# A nanobody against an Azospirillum helix-turn-helix domain

The target was a helix-turn-helix domain-containing protein from Azospirillum, possibly just one domain of the full protein.

Target sequence: MITPRQTRAARAMLGWSRQDLADRALVSLSTVRRIEEAGSDVRVSSLKSVRKTLEAAGVEFSNRDDDGVRMKP

The binder was a 123-residue nanobody, numbered sequentially rather than by an antibody scheme.

Starting sequence: QVQLVESGGGLAQAGGSLRLSCAASGRTDGELEYAWFRQPPGKEREFVAAGTESGEKTYYADSVKGRFTISRDNAKNTVYLQMNSLKPEDTAVYYCAARPPNRDSYDDDLKYWGQGTQVTVSS

Structure prediction before any mutation:
């Protein structure tokens, strides 16, 4: 599962606001805020939606590195 | 309560076009934001396209940008995905999803999903 730090980094790399991410992932702004600040009290389905949205925009996450985030070429 | 039903899937040739429809019932009077997701064979579901309730902001996955267009027809309470220049990698089950506009922080995971429609693109 992606971490709060990975989510913040991915969104910054894409130049997206929290609202931009929320709109694309079909989650609330509150959900994006909770994912990025605490990582708790968030449904697994919301985390998966956010991860898949970021991956579809060209982001890769490392399974071996909690902070591993990069753009695909 | 919102119910979503996808249609318009089927078999297409590479380079061809299909238009998917997502018919919505219940609270449909332009109060929902819609998205399309797809699940390719043997892969996890992935984002395809989304639009705000007004249609003024649209978003696309990089792999479909320029080829796919999300739109809506409020008179029919229907959301569309126009798929042009289809490729074999577009083969997937396509899902329509919806949520209320992002005005209520207490309903974060309120999403409605259809049962999906199969799209197969042969080379």

The site on the target included a helical stretch bearing Q19, D20, D23 and R24, the loop of L26, V27 and S28, and helical T31 and R34. Beyond these lay a loop carrying D41 and R43, then a helix with S46, S49 and K52.

All structures and binding outcomes here are computer predictions, not measurements. Each mutant was built on the running best and compared with it. At first this was the starting design, which could not be placed reliably on the target, so its residues had no contacts to assign.

## CDR2 and CDR3

The first mutant combined Y59F in CDR2, removing a hydroxyl, with A98F in CDR3, adding a ring. Computed binding went down. Its position on the target was also uncertain, leaving no contacts to explain the drop.

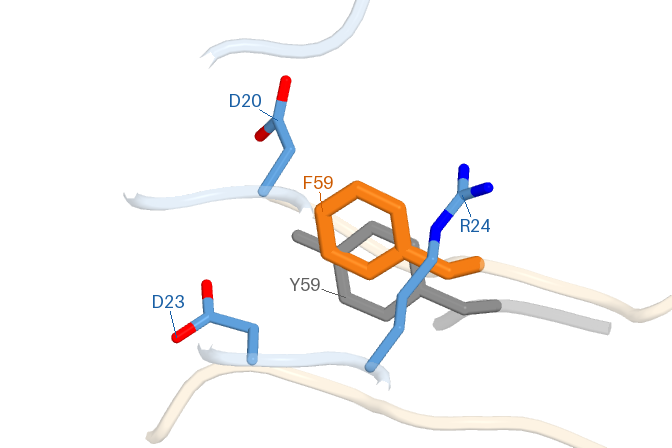
Y59F near target D20, D23 and R24, with the old side chain gray, the new one orange and target residues blue. Each close-up shows one of several predicted models, with close polar atoms joined by dashes; the description keeps to bonds found in a majority of the models.

In CDR3, A97L enlarged a small side chain and R99K exchanged one positive group for another. The pair was expected to reduce affinity. No dependable binding mode emerged, and the cause remained open.

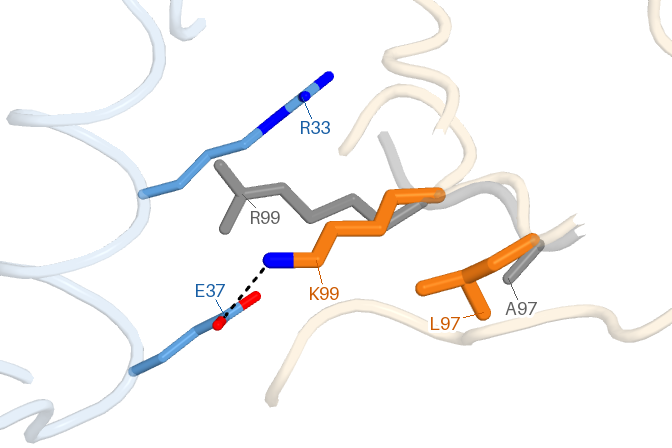
R99K and A97L, with target R33 and E37.

A50W put a bulky ring in CDR2, while N102T and D108Q changed polar CDR3 residues. This was a poorer predicted binder, again without a trustworthy interface to interpret.

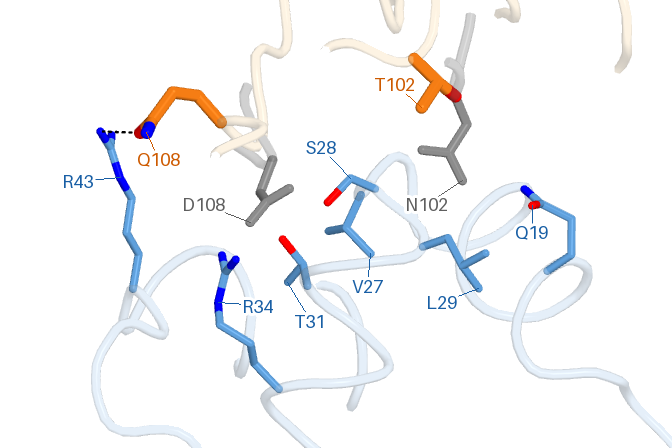
D108Q and N102T near target S28, T31, R34 and R43.

Y59W enlarged the CDR2 aromatic, and R99S removed a positive charge from CDR3. Predicted affinity was lower, and the placement stayed unresolved.

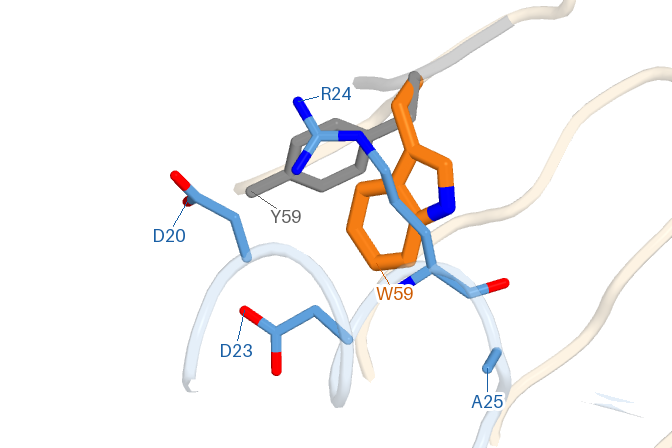
Y59W beside target D20, D23, R24 and A25.

A98V added a branched side chain to CDR3, and D109S took away a carboxylate. Computed binding fell, with no reliable contacts to say why. The starting design remained the running best.

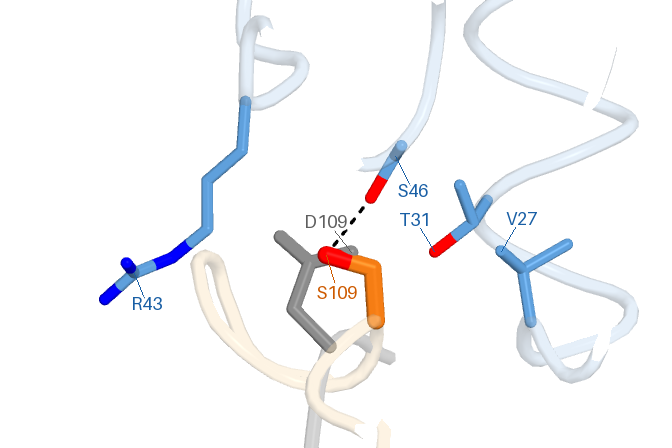
D109S with target V27, T31, R43 and S46.

## The CDRs around target D23

The next mutant reversed a charge in CDR1 with E33K, kept one in CDR2 with K57R, and added one in CDR3 with L110D. None of the old residues had an assignable partner. Predicted affinity was higher, and all three swaps were carried forward.

The nanobody now took a defined position. Its K33 lay against target D23 and L26, and both K33 and R57 formed salt bridges with target D23. Binder D110 made no consistent contact. Replacing an acid with a base near the target's aspartate plausibly helped anchor the complex, although no swap was tested alone.

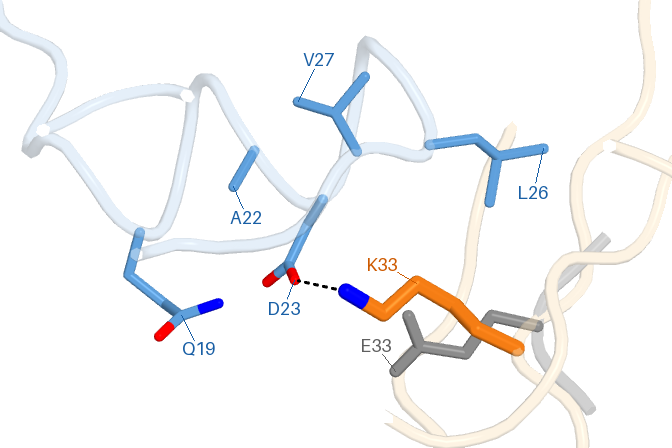
E33K among target Q19, A22, D23, L26 and V27.

## CDR3, CDR1 and the target's loops

R99E, Y106E and D108Y came together in CDR3. Binder R99 had rested on target L26, V27 and S28, Y106 had grazed target R34 and D41, and D108 had hydrogen-bonded to target S28. Computed binding was about the same, so the running best stood.

E99 still met target L26 and hydrogen-bonded to the S28 backbone, E106 brushed target R43, and Y108 had no regular partner. Elsewhere, binder K33 gained a hydrogen bond to the target V27 backbone, and R57 settled against target Q19. Gains may have offset losses.

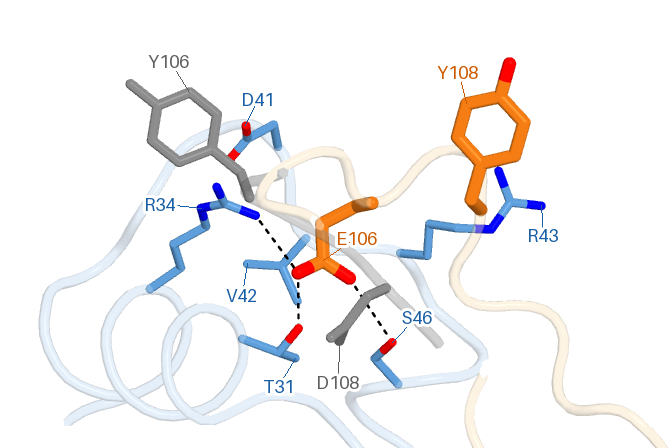
D108Y and Y106E near target T31, R34, D41 and R43.

Y106T, D107S and D109E altered the same loop. Binder Y106 had those same light contacts, D107 had a salt bridge to target R43 and a hydrogen bond to S46, and D109 was hydrogen-bonded to target S45. Predicted affinity hardly moved, and the swaps were not kept. Each new residue only skimmed target R43, suggesting that the lost bonds contributed little in this arrangement.

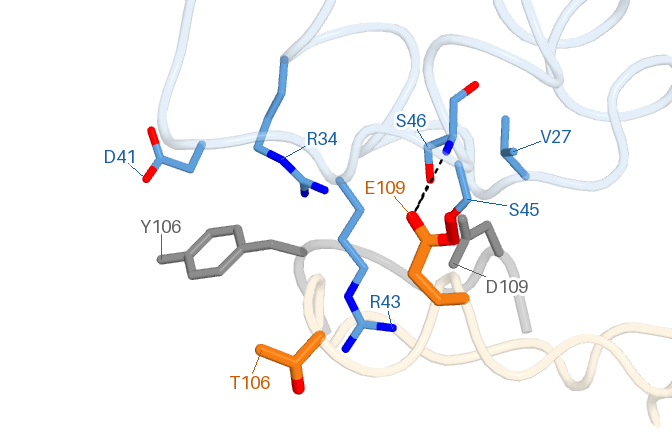
D109E and Y106T with target R34, D41, R43 and S45.

Y34F and A35E in CDR1 were combined with Y106R in CDR3. Binder A35 had sat against target L26, which Y34 touched lightly, while Y106 lay at the edge of target R34 and D41. Computed binding dropped sharply, and the mutant was discarded.

The complex lost its defined arrangement. A charged glutamate pressed against a leucine was a plausible cause, but the other swaps could also have contributed.

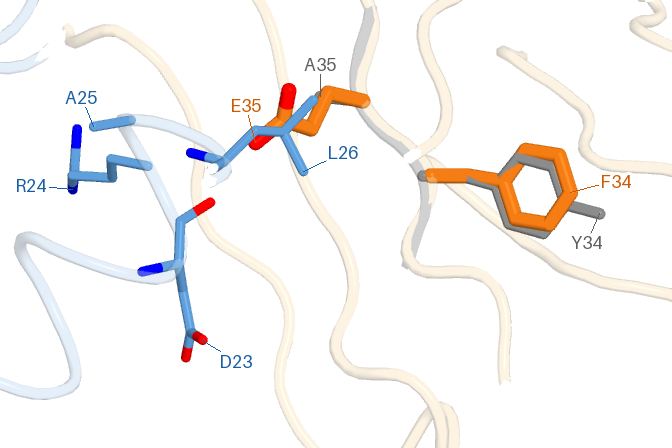
A35E and Y34F beside target D23, R24, A25 and L26.

D108G and D109S removed two CDR3 carboxylates, which had hydrogen-bonded to target S28 and S45 respectively. The mutant was an equivalent predicted binder and was set aside. G108 grazed target S45, S109 had no lasting contact, and binder R57 gained contact with target Q19. Neither aspartate appeared essential at this stage.

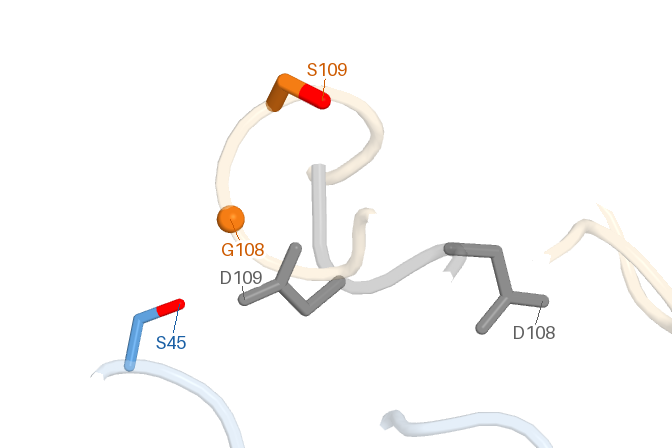
D108G and D109S with target S45.

R99K returned, now with S105K. Binder R99 lay along target L26, V27 and S28, whereas S105 had no stable partner. The pair was expected to enhance affinity and entered the running best.

K99 covered the same target residues, and K105 just reached target R34. Binder K33 gained a hydrogen bond to the target V27 backbone, R57 met target Q19, and D109 moved against target V27. The benefit may have come from this wider resettling. R99K had earlier been part of a poorer predicted binder, so background or the accompanying swap evidently mattered.

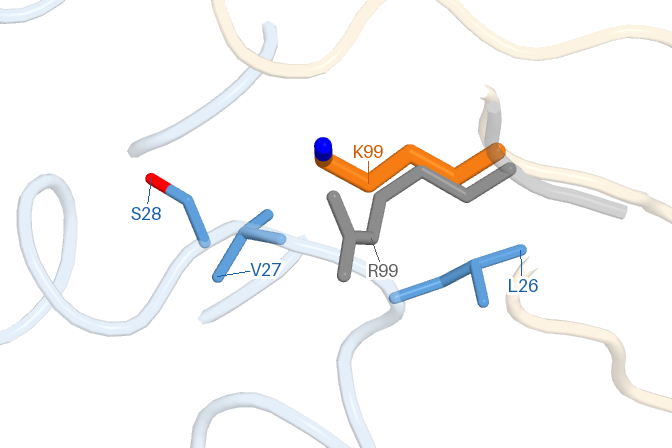
R99K against target L26, V27 and S28.

T28L in CDR1 was paired with D108Q in CDR3. Binder T28 made no persistent contact, and D108 by now formed a backbone hydrogen bond with target R43. Computed binding went up, and both swaps were retained. L28 likewise stayed off the target and Q108 kept the backbone bond, so the contacts did not explain the gain.

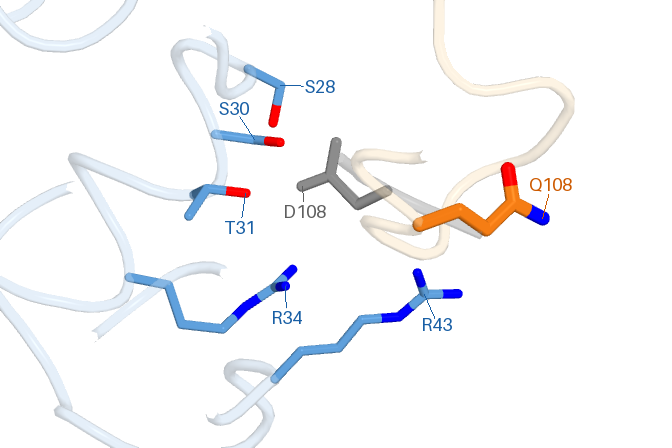
D108Q near target S28, T31, R34 and R43.

## The target's D20 helix and T31 surface

Y59F was tried with D107G. Binder Y59 lay across target D20, D23 and R24, hydrogen-bonding to both aspartates. D107 now rested on target T31 and hydrogen-bonded to it and to S28. Predicted affinity was far lower, and the running best was unchanged.

No reliable placement survived. Phenylalanine lacks the hydroxyl that can donate a hydrogen bond to a carboxylate, a likely cost here, though glycine could also have loosened CDR3.

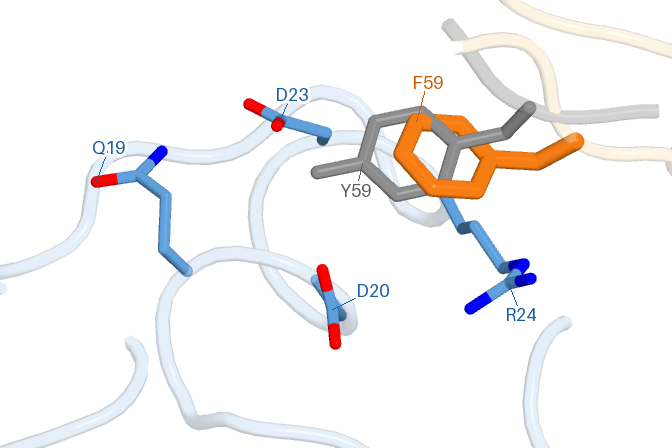
Y59F facing target Q19, D20, D23 and R24.

T52E in CDR2 accompanied D109S in CDR3. Binder T52 lightly touched target D23, while D109 lay against target V27 and hydrogen-bonded to S28, T31 and S46. This was a much poorer predicted binder and was dropped.

Its position became uncertain. E52 may have repelled target D23, and serine may have been too short to sustain the aspartate's bonds. D109S had been tolerated alongside D108G, but before D109 acquired this network.

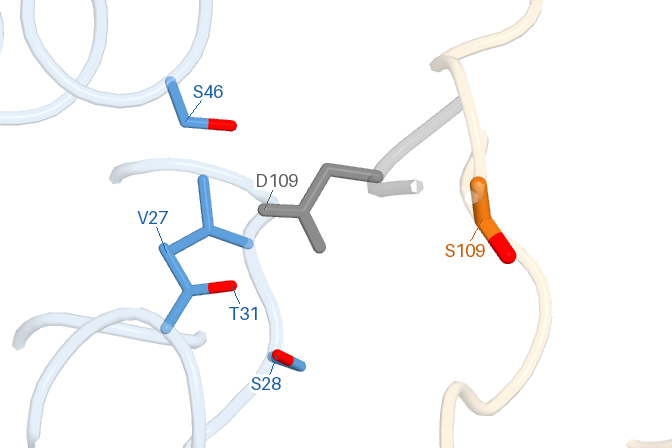
D109S among target V27, S28, T31 and S46.

R57S and D109N each removed a charge. Binder R57 had leaned on target Q19 and formed a salt bridge with D23, and D109 held the network just described. The swaps were expected to reduce affinity greatly and were not adopted.

Again the interface could not be defined. Serine cannot form the salt bridge, and asparagine replaces an accepting oxygen with a donor group, so either end of the interface might have suffered.

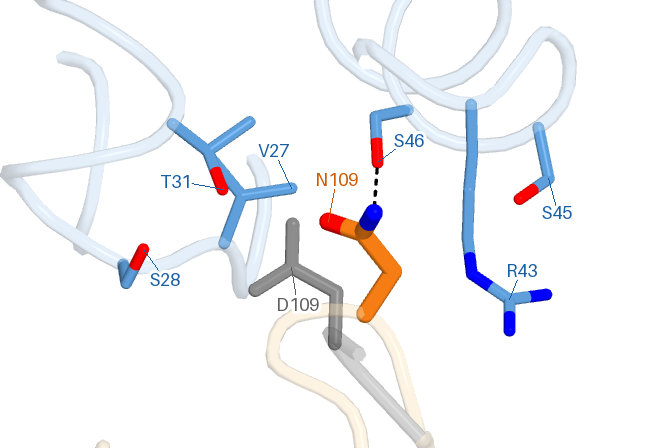
D109N with target V27, S28, T31 and S46.

A35R and Y59H changed the binder alanine against target L26 and the tyrosine spanning target D20, D23 and R24. Computed binding fell steeply, leaving the running best in place.

The mutant had no settled orientation. Like glutamate before it, arginine at position 35 may have been too large and polar for the spot, while histidine has a shorter reach than tyrosine. The two effects could not be separated.

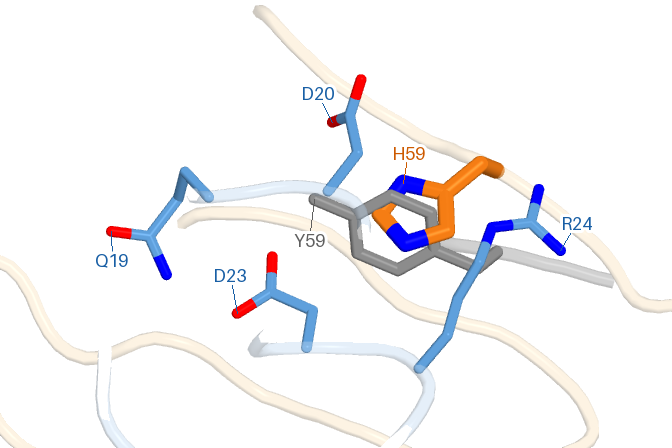
Y59H beside target Q19, D20, D23 and R24.

G55M in CDR2 came with D107E in CDR3. Binder G55 had no regular partner, while D107 hydrogen-bonded to target S28 and T31. Predicted affinity rose, and both swaps were kept.

M55 made no consistent contact, and E107 gave up the old bonds and merely brushed target R43. These contacts did not account for the improvement. They did suggest that D107's bonds were dispensable, pointing tentatively to Y59F in the earlier loss with D107G.

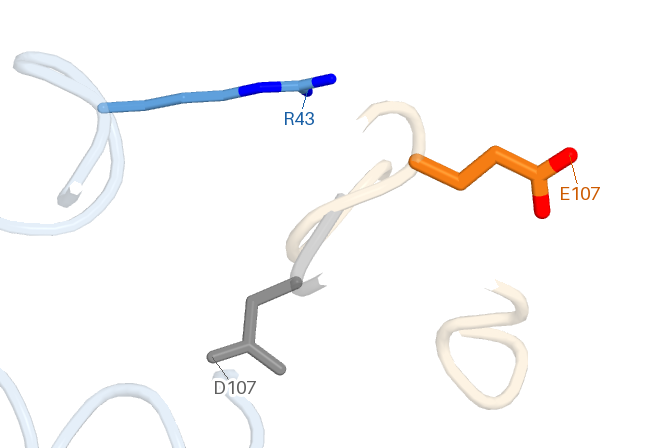
D107E with target R43.

## The whole interface

The overall best carried T28L, E33K, G55M, K57R, R99K, S105K, D107E, D108Q and L110D. It was a far better predicted binder than the start, with a confidently modelled interface.

Final sequence: QVQLVESGGGLAQAGGSLRLSCAASGRLDGELKYAWFRQPPGKEREFVAAGTESMERTYYADSVKGRFTISRDNAKNTVYLQMNSLKPEDTAVYYCAAKPPNRDKYEQDDKYWGQGTQVTVSS

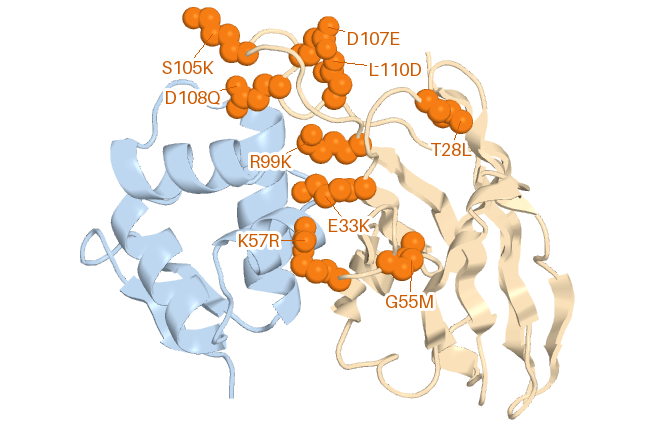
The final complex, with the target pale blue, the binder pale orange and side chains that differ from the start as orange spheres.

Around target D23, the predictions favored positive side chains at binder positions 33 and 57, and a tyrosine at 59 that could both cover the helix and hydrogen-bond to D20 and D23. Along the target's L26 loop, they favored a small alanine at 35 and long side chains such as K99 and K111.

In CDR3, the modelled interface relied on a carboxylate at 109, accepting hydrogen bonds from target S28, T31 and S46. Binder Q108 hydrogen-bonded to target R34 and the D41 backbone, and D110 formed a salt bridge with target R43. The framework added F47 against target R24 and a salt bridge from E44 to target K52, although binder K65 sat near the like charge of target R24. These framework positions were never varied.

The predictions argued against large charged residues at binder position 35, an acid at 52 near target D23, and replacing Y59, R57 or a well-engaged D109. Each of these cautions rested on mutants with several swaps, so none was established for one position alone.